# Shaping a minibinder against a phage tail assembly chaperone

A lone histidine sits near the end of a helix in the phage tail assembly chaperone TAC from Lactobacillaceae. To one side lies a hydrophobic patch edged with charged residues, and to the other a short loop rich in glycine. This site is the target of an 86-residue minibinder. All structures and binding effects described here are computed rather than measured, and may be mistaken.

Target: MSKVLGFKSFTLPINGKDEKFSFNMRFSELLDEFVKGTNNGITFEVGLKMVMSKLIMEESPIALRDILLVANHAVGGKLTVKTLNDYFEEDGTDLDALSQMVITNLEETRFTSKVVAAVQKQAAAQ

Starting binder: SPFSEEEVIRRVDALFRESLEREEAVSREEAYAFIEALGGSERAIEIIVEHVRSRMREASGAERLELLFLLFELKEAYEEYLRRHA

The two are predicted to dock like this:
Amino acid sequence: MSKVLGFKSFTLPINGKDEKFSFNMRFSELLDEFVKGTNNGITFEVGLKMVMSKLIMEESPIALRDILLVANHAVGGKLTVKTLNDYFEEDGTDLDALSQMVITNLEETRFTSKVVAAVQKQAAAQ
Amino acid sequence: SPFSEEEVIRRVDALFRESLEREEAVSREEAYAFIEALGGSERAIEIIVEHVRSRMREASGAERLELLFLLFELKEAYEEYLRRHA
């Protein structure tokens, strides 16, 4: 019955190339640096919760973009903010579907699942 | 150190600005060349890390992410420099 969570990964077709993304250990390291780069007083868990709340509760396309970029660089990708913004603006990009796919992957990833579940429970109670 | 703190800062800021102007992330090869040009100095990387983190504290949104990726690439390039010169 116990679910053994791993690290989710996926690809997206951006500018005619299958770009890779992963919520692996490197993703956690980069995200930790990102959330702590401005405030030495917050923990990783607090920073992750802030980002997840923007994604899930605020439905922020900025949070979605930021998560995707970190996940891309976690596997050696070189996507830029400009490239992701352009991708989001393409007629074929369904941001709601993309957001849900990212949330589902984060729910099923070892390092993020508990925080995501907590934020989702909070959102459902509103 | 053959470069002053001020000169190291000026150079990393130029690298960042140029990458934004051309809309391309700093490549692994470019980051390595940058570290090598500074002599692979431990003092230089320490200055870079502190400076970029300081800029991240004041940046928001897209700029903070781009600074994060620059920091990551330069740190990885420094580690590669150490491996090649071990």
């Amino acid at each position: 019955m116990s679910k053994v969570l791993g690290f989710k990964s996926f690809t997206l077709p951006i500018n005619g190339k299958d770009e890779k993304f992963s919520f692996n250990m490197r993703f956690s390291e980069l995200l930790d640096e990102f959330v702590k780069g401005t405030n030495n007083g917050i923990t990783f868990e607090v920073g992750l919760k802030m980002v997840m709340s923007k994604l899930i509760m605020e439905e922020s396309p900025i949070a979605l973009r930021d998560i995707l970029l970190v996940a891309n660089h976690a596997v050696g990708g070189k996507l830029t903010v400009k490239t992701l913004n352009d991708y989001f603006e393409e007629d074929g990009t369904d941001l709601d579907a993309l957001s849900q796919m990212v949330i589902t992957n984060l729910e099923e990833t070892r390092f993020t699942s508990k925080v995501v579940a907590a934020v989702q429970k909070q959102a459902a109670a509103q | 150190s053959p470069f002053s703190e001020e000169e190291v800062i000026r150079r990393v800021d130029a690298l960042f600005r140029e990458s934004l102007e051309r809309e391309e992330a700093v490549s692994r090869e470019e980051a390595y060349a940058f570290i090598e040009a500074l002599g692979g100095s431990e003092r230089a990387i320490e200055i870079i890390v502190e400076h970029v983190r300081s800029r991240m504290r004041e940046a928001s949104g897209a700029e903070r992410l781009e600074l994060l990726f620059l920091l990551f690439e330069l740190k990885e390039a420094y580690e590669e420099y150490l491996r090649r010169h071990a």

At the start, the binder's helix 4 lays L65, L68, F69 and F72 across a patch that includes target L30, F34, L69 and V70. Binder E23 and A25, in a loop, touch target K82 and K78 respectively. Mutations always refer to the binder.

## Round 1: G61A, F69M, L71P

Should the binder carry G61A, F69M and L71P, its predicted affinity falls sharply. In helix 4, F69 rests on target L69, V70 and H73, and L71 on target E33, while loop residue G61 only grazes target R65. The variant has no reliable bound structure. Proline disrupts helical hydrogen bonding, making L71P a plausible but untested cause.

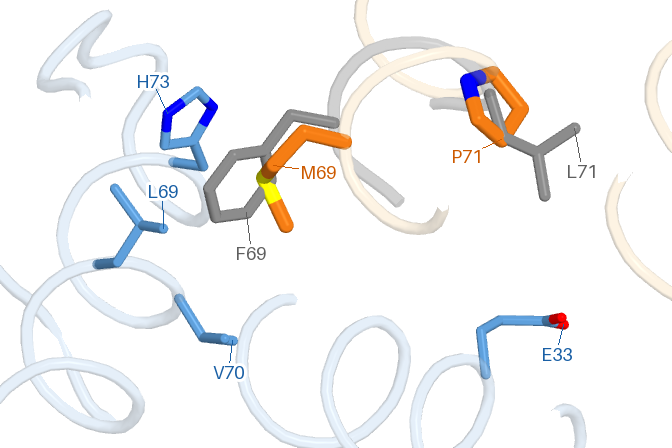
F69M and L71P near target E33, L69, V70 and H73, with old side chains gray, new ones orange and target residues blue. Only one of the repeated predictions is pictured each time, with dashes for its possible hydrogen bonds; only those that persist from model to model count as bonds in the text.

## Round 2: E23D, L68F

If you make E23D and L68F, predicted binding goes up. Where E23 leans on target K82, the shorter aspartate hydrogen-bonds to target T80 and T83. Neighboring binder residues 24, 25 and 27 gain contacts with target K78, including a backbone hydrogen bond from A25. F68 covers the same target L30, E33 and F34 as the leucine, with a broader surface.

Binder R53 and L71 lose touch with target E33, and binder L65 with target V81, but the gains apparently outweigh this. Both mutations are kept.

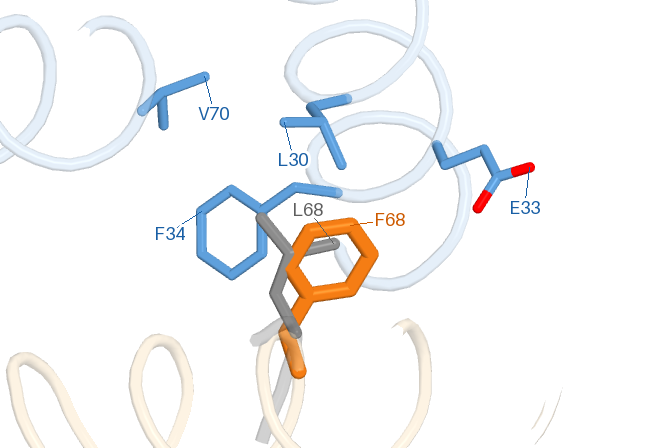
L68F beside target L30, E33, F34 and V70.

## Round 3: S27W, A62Y

Once S27W and A62Y are made, the binder is expected to grip far more loosely than the best design so far. Loop residue S27 sits against target K78, and A62 in helix 4 against target V81. No dependable pose emerges with the aromatic replacements, perhaps because one or both are too bulky.

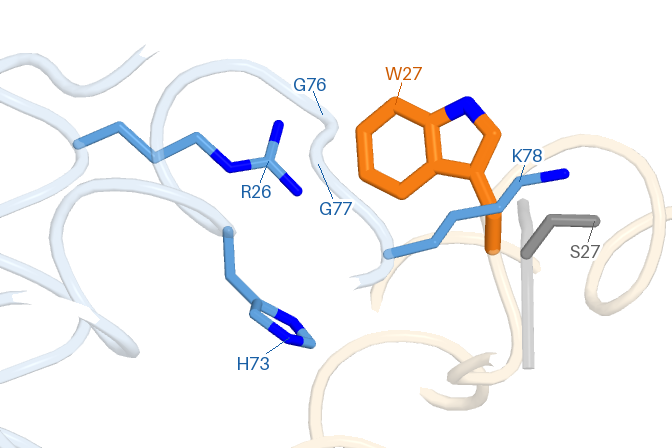
S27W with target R26, H73, G76, G77 and K78.

## Round 4: S1P, R53L, R64I

Together, S1P, R53L and R64I seem to diminish predicted affinity greatly. Positions 1 and 53 have no lasting contact with the target before or after. In helix 4, I64 keeps the arginine's contact with target F34 and adds target F44. These contacts do not explain the drop.

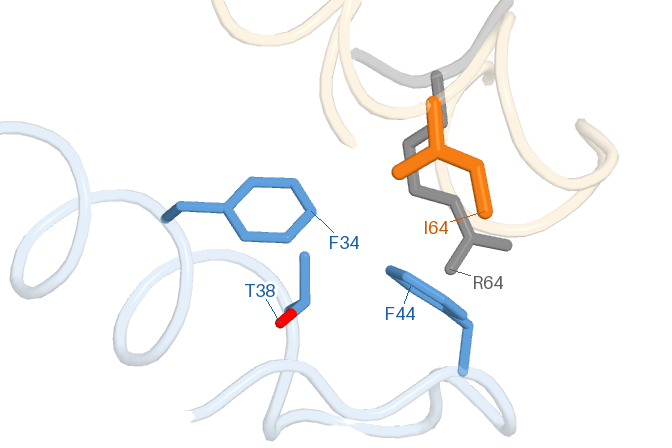
R64I beside target F34, T38 and F44.

## Round 5: F68H, E73R

When introduced together, F68H and E73R improve modelled binding. H68 still lies against target E33 and F34, and now hydrogen-bonds to the backbone of target L30. Binder E73 has no stable partner by this stage, whereas R73 reaches the backbone of target H73. Arginine is a long hydrogen-bond donor, well suited to the carbonyls exposed near a helix end. Both mutations carry forward, though their shares of the gain are unknown.

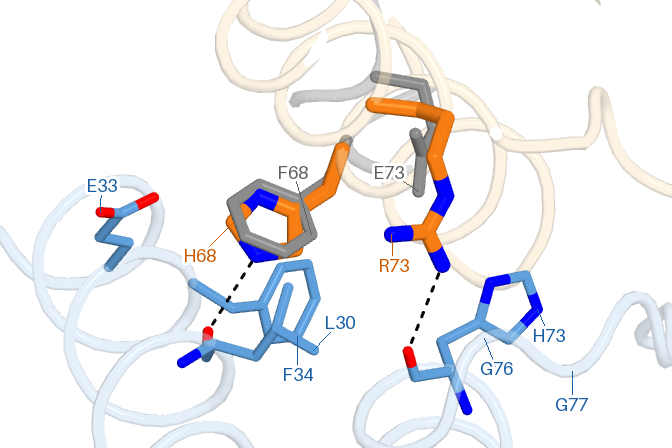
F68H and E73R with target L30, E33, F34, H73, G76 and G77.

## Round 6: R64K, L65G

R64K with L65G probably makes a much worse binder, according to the prediction. R64 rests on target F34, and L65 fits among target F34, D66 and L69. The variant cannot be placed with confidence. Glycine would remove the leucine's hydrophobic surface and loosen helix 4, a likely explanation, although the lysine may contribute.

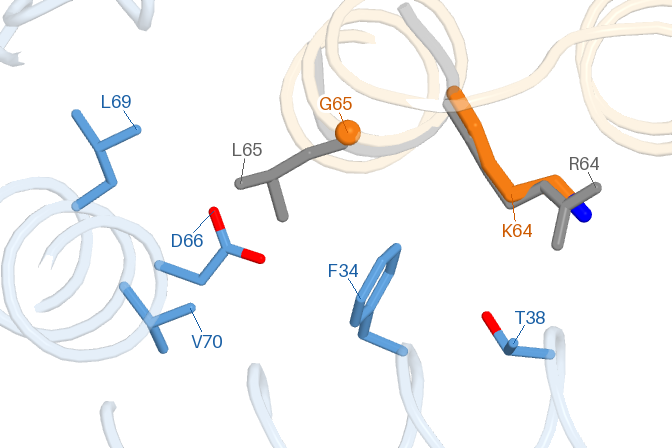
L65G and R64K laid onto the earlier design's pose, with target F34, T38, D66, L69 and V70.

## Round 7: D23K

Should the binder carry D23K, its computed affinity falls. Lysine still touches target K82 but loses the aspartate's hydrogen bonds to target T80 and T83. This single change supports a role for D23 itself: a short side chain that accepts hydrogen bonds appears to suit the threonines better than a long, positive one.

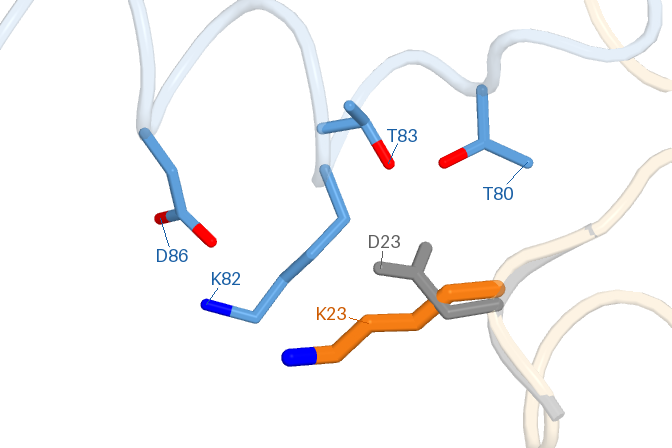
D23K beside target T80, K82, T83 and D86.

## Round 8: F69L

If you make F69L, predicted binding goes up. The leucine keeps the contacts with target L69 and H73, and trades target V70 for L30. Elsewhere, binder R28 settles against target G76 and binder R73 hydrogen-bonds to the backbone of target G77, while binder E66 leaves target T80. A smaller hydrophobic side chain may let helix 4 seat better beside the target's loop. F69L joins the best design so far.

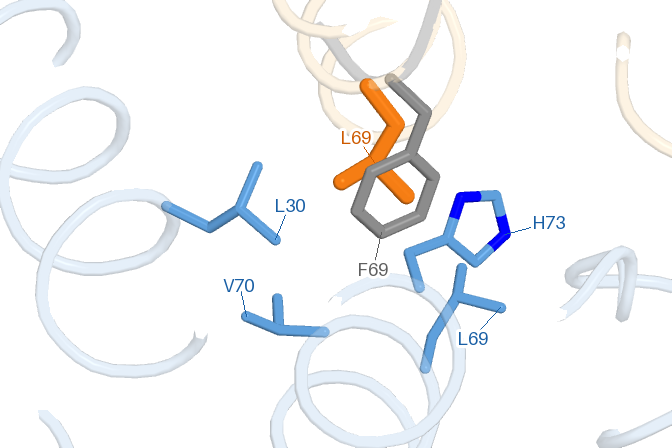
F69L among target L30, L69, V70 and H73.

## Round 9: L65F, E66L, F72I

Once L65F, E66L and F72I are made in helix 4, the modelled grip is far looser, with no trustworthy pose. L65 normally fits against target F34, D66 and L69, and F72 against target R26, L30 and E33. E66 hydrogen-bonds to the backbone of target V81, which a leucine side chain cannot do. Losing that bond or crowding position 65 could each be responsible.

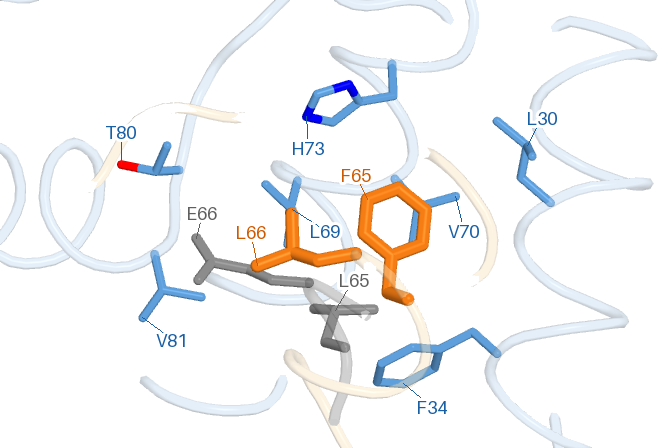
L65F and E66L with target L30, F34, L69, V70, H73, T80 and V81.

## Round 10: A25D, R73Y

A25D and R73Y seem to diminish predicted affinity severely, and the binder's placement becomes uncertain. A25 lies against target K78, backbone bonded to backbone, where a charged side chain may not fit. Tyrosine is also unlikely to reproduce the bonds from R73 to the backbone of target H73 and G77. Both mutations affect the same end of the site, and either could explain the loss.

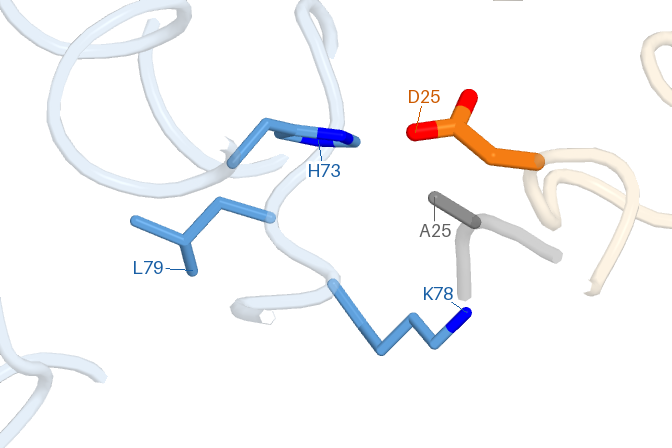
A25D near target H73, K78 and L79.

## Round 11: S27W, L65I

When introduced together, S27W and L65I badly impair modelled binding, leaving no convincing complex. S27 normally touches target K78, and L65 touches target F34, D66 and L69. Tryptophan at 27 fared just as poorly in round 3, which casts suspicion on its bulk, but isoleucine's branch near the backbone may also suit helix 4 poorly.

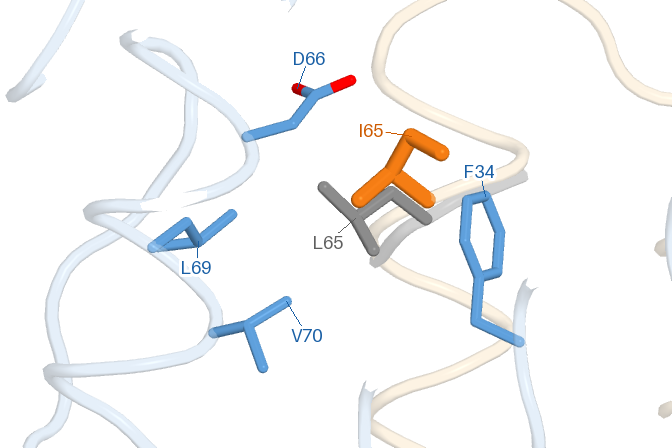
L65I laid onto the earlier design's pose, with target F34, D66, L69 and V70.

## Round 12: E24R

E24R is probably a worse binder in the prediction. Loop residue E24 forms a salt bridge with target K78. Arginine still lies along that lysine but brings two positive charges together, and binder R28 loses its contact with target G76. Replacing attraction with repulsion is the simplest explanation.

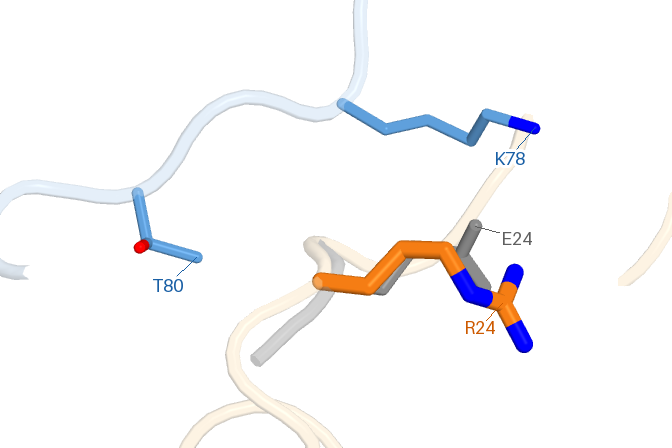
E24R beside target K78 and T80.

## Round 13: A25K

Should the binder carry A25K, its predicted affinity falls steeply. With alanine, the binder's loop comes close enough to hydrogen-bond to the backbone of target K78. With lysine, no reliable pose is found. Since the opposite charge also accompanied a large loss in round 10, limited room is a reasonable inference, possibly compounded here by repulsion from target K78.

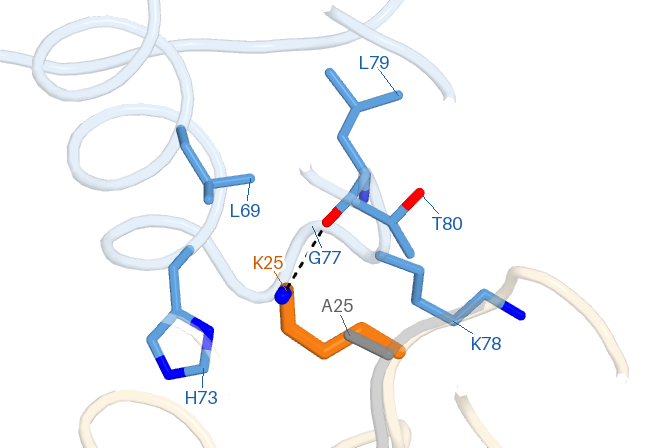
A25K with target L69, H73, G77, K78, L79 and T80.

## Round 14: A25G, R28K

If you make A25G and R28K, computed binding goes far down. G25 preserves the backbone bond to target K78 but loses the alanine's packing. In helix 2, K28 no longer shows the arginine's unfavorable approach to target R26, but it only brushes target G76. New helix 4 contacts with target L30, T38 and T80 do not compensate. Small size alone may not suffice at 25, although R28K could also account for the drop.

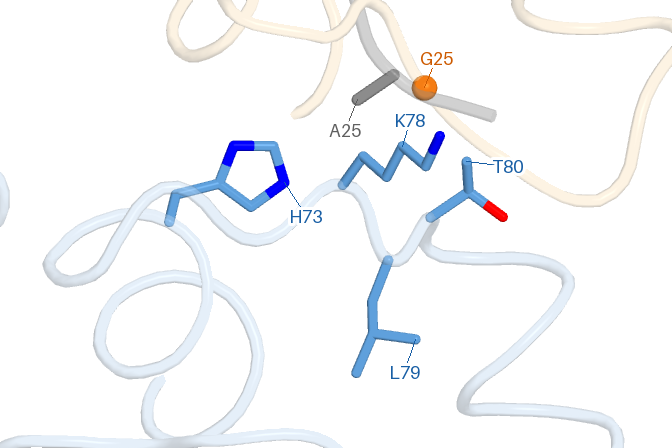
A25G beside target H73, K78, L79 and T80.

## Round 15: D23E, E66F

Once D23E and E66F are made, the binder is predicted to hold on far more weakly, without a well-defined pose. D23 bonds to target T80 and T83, and E66 to the backbone of target V81. Glutamate at 23 was compatible with a bound pose in the starting design, so suspicion leans toward phenylalanine, whose side chain cannot make the bond to V81.

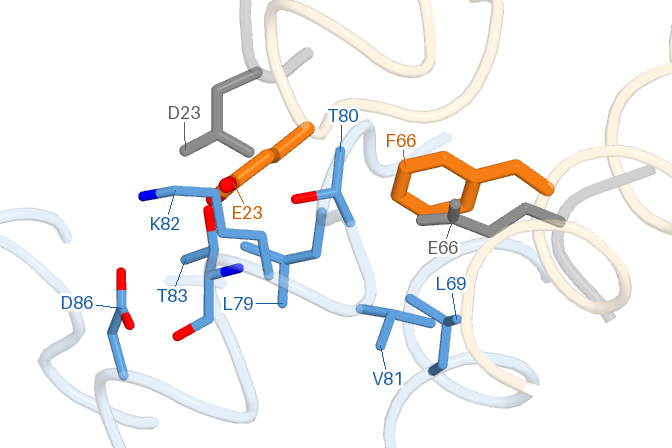
D23E and E66F laid onto the earlier design's pose, with target L69, L79, T80, V81, K82, T83 and D86.

## Round 16: L65I, R73E

L65I with R73E seems to diminish modelled affinity greatly. I65 keeps the leucine's contacts with target F34, D66 and L69. E73, however, hardly reaches target H73 and loses the arginine's bonds to the backbone of target H73 and G77. Binder R28 also leaves target G76, while binder R64 and E66 gain target T38 and T80. The contacts point toward position 73, since glutamate cannot donate hydrogen bonds to carbonyls, but L65I is not cleared.

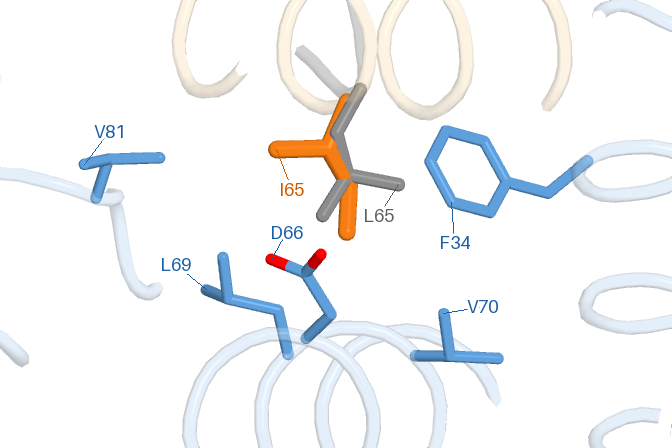
L65I among target F34, D66, L69, V70 and V81.

## Round 17: A62G, H68F, F72D

When introduced together, A62G, H68F and F72D improve predicted binding. G62 withdraws from target V81 to a glancing contact. F68 gives up the histidine's backbone bond and packs against target L30, E33 and F34. D72 still touches target L30, but replaces the phenylalanine's packing on target R26 with a salt bridge and hydrogen-bonds to target H73. Binder L65 also gains target V70, and binder R73 adds a bond to target H73.

An acid plausibly suits this polar rim, though no mutation is isolated here. All three are kept.

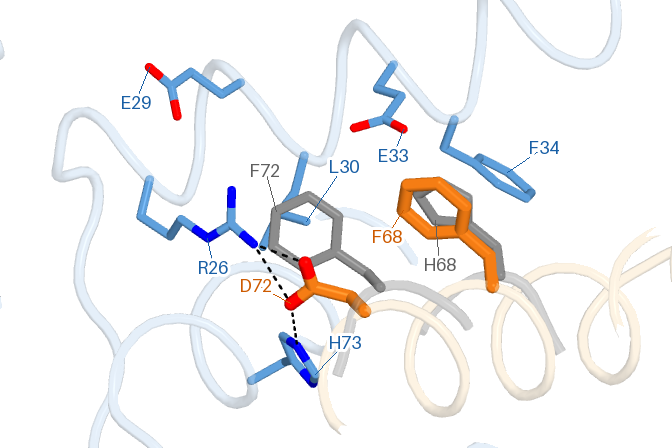
F72D and H68F with target R26, E29, L30, E33, F34 and H73.

## Round 18: G61E, D72Q

G61E with D72Q is probably a neutral change, with predicted binding about the same. E61 brings a negative charge near target D66. Q72 keeps target L30 but loses the links to target R26 and H73. Binder L65 and R73 also shed contacts, while binder L69 gains target L30. The contacts do not explain the level result, which cautions against treating the D72 salt bridge as essential. Neither mutation is kept.

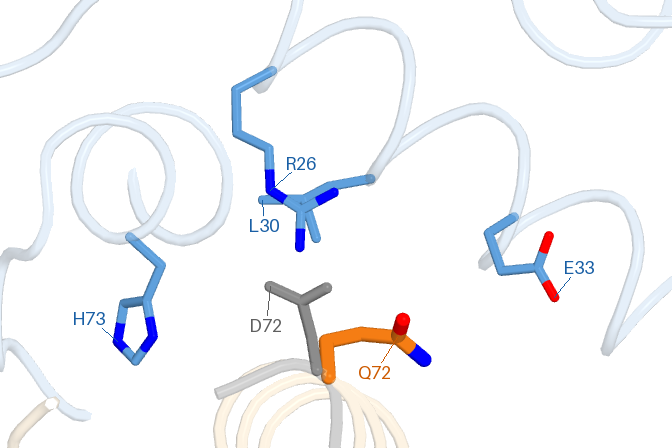
D72Q near target R26, L30, E33 and H73.

## The final design

The best design overall comes from round 17 and carries E23D, A62G, L68F, F69L, F72D and E73R. It is predicted to bind far better than the starting binder, with a confidently modelled interface.

Final binder: SPFSEEEVIRRVDALFRESLERDEAVSREEAYAFIEALGGSERAIEIIVEHVRSRMREASGGERLELFLLLDRLKEAYEEYLRRHA

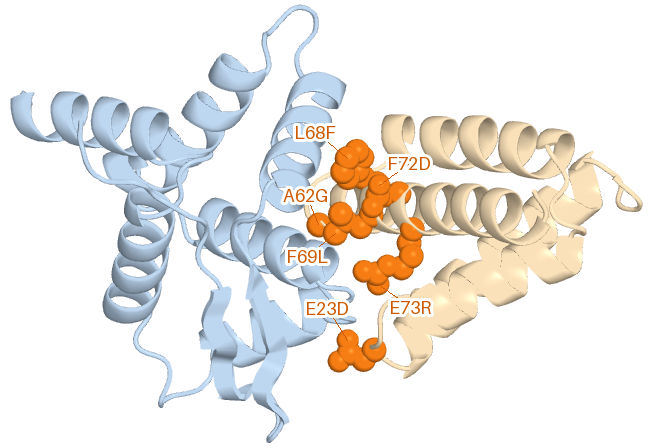
The whole final complex, with the target pale blue, the binder pale orange and side chains that differ from the start as orange spheres.

## What this target wants

The predictions favor a hydrophobic center on the binder's helix 4, with leucines at 65 and 69 and a ring at 68, covering target L30, F34, L69 and V70. At 69, leucine does better than phenylalanine. At 68, both phenylalanine and histidine appear in improved designs.

Around that center, they favor specific polar partners: a short acid at 23 for target T80 and T83, an acid at 24 for target K78, glutamate at 66 for the backbone of target V81, and arginine at 73 for the backbone of target H73 and G77. Aspartate at 72 complements target R26 and H73, though glutamine appears tolerable. Alanine at 25 suits the close backbone pairing with target K78.

The clearest things to avoid, each tested alone, are positive side chains at 23, 24 and 25. Combined mutations also argue, less directly, against bulk at 27, proline in helix 4, replacing the leucine at 65, and removing the hydrogen-bonding side chains at 66 and 73.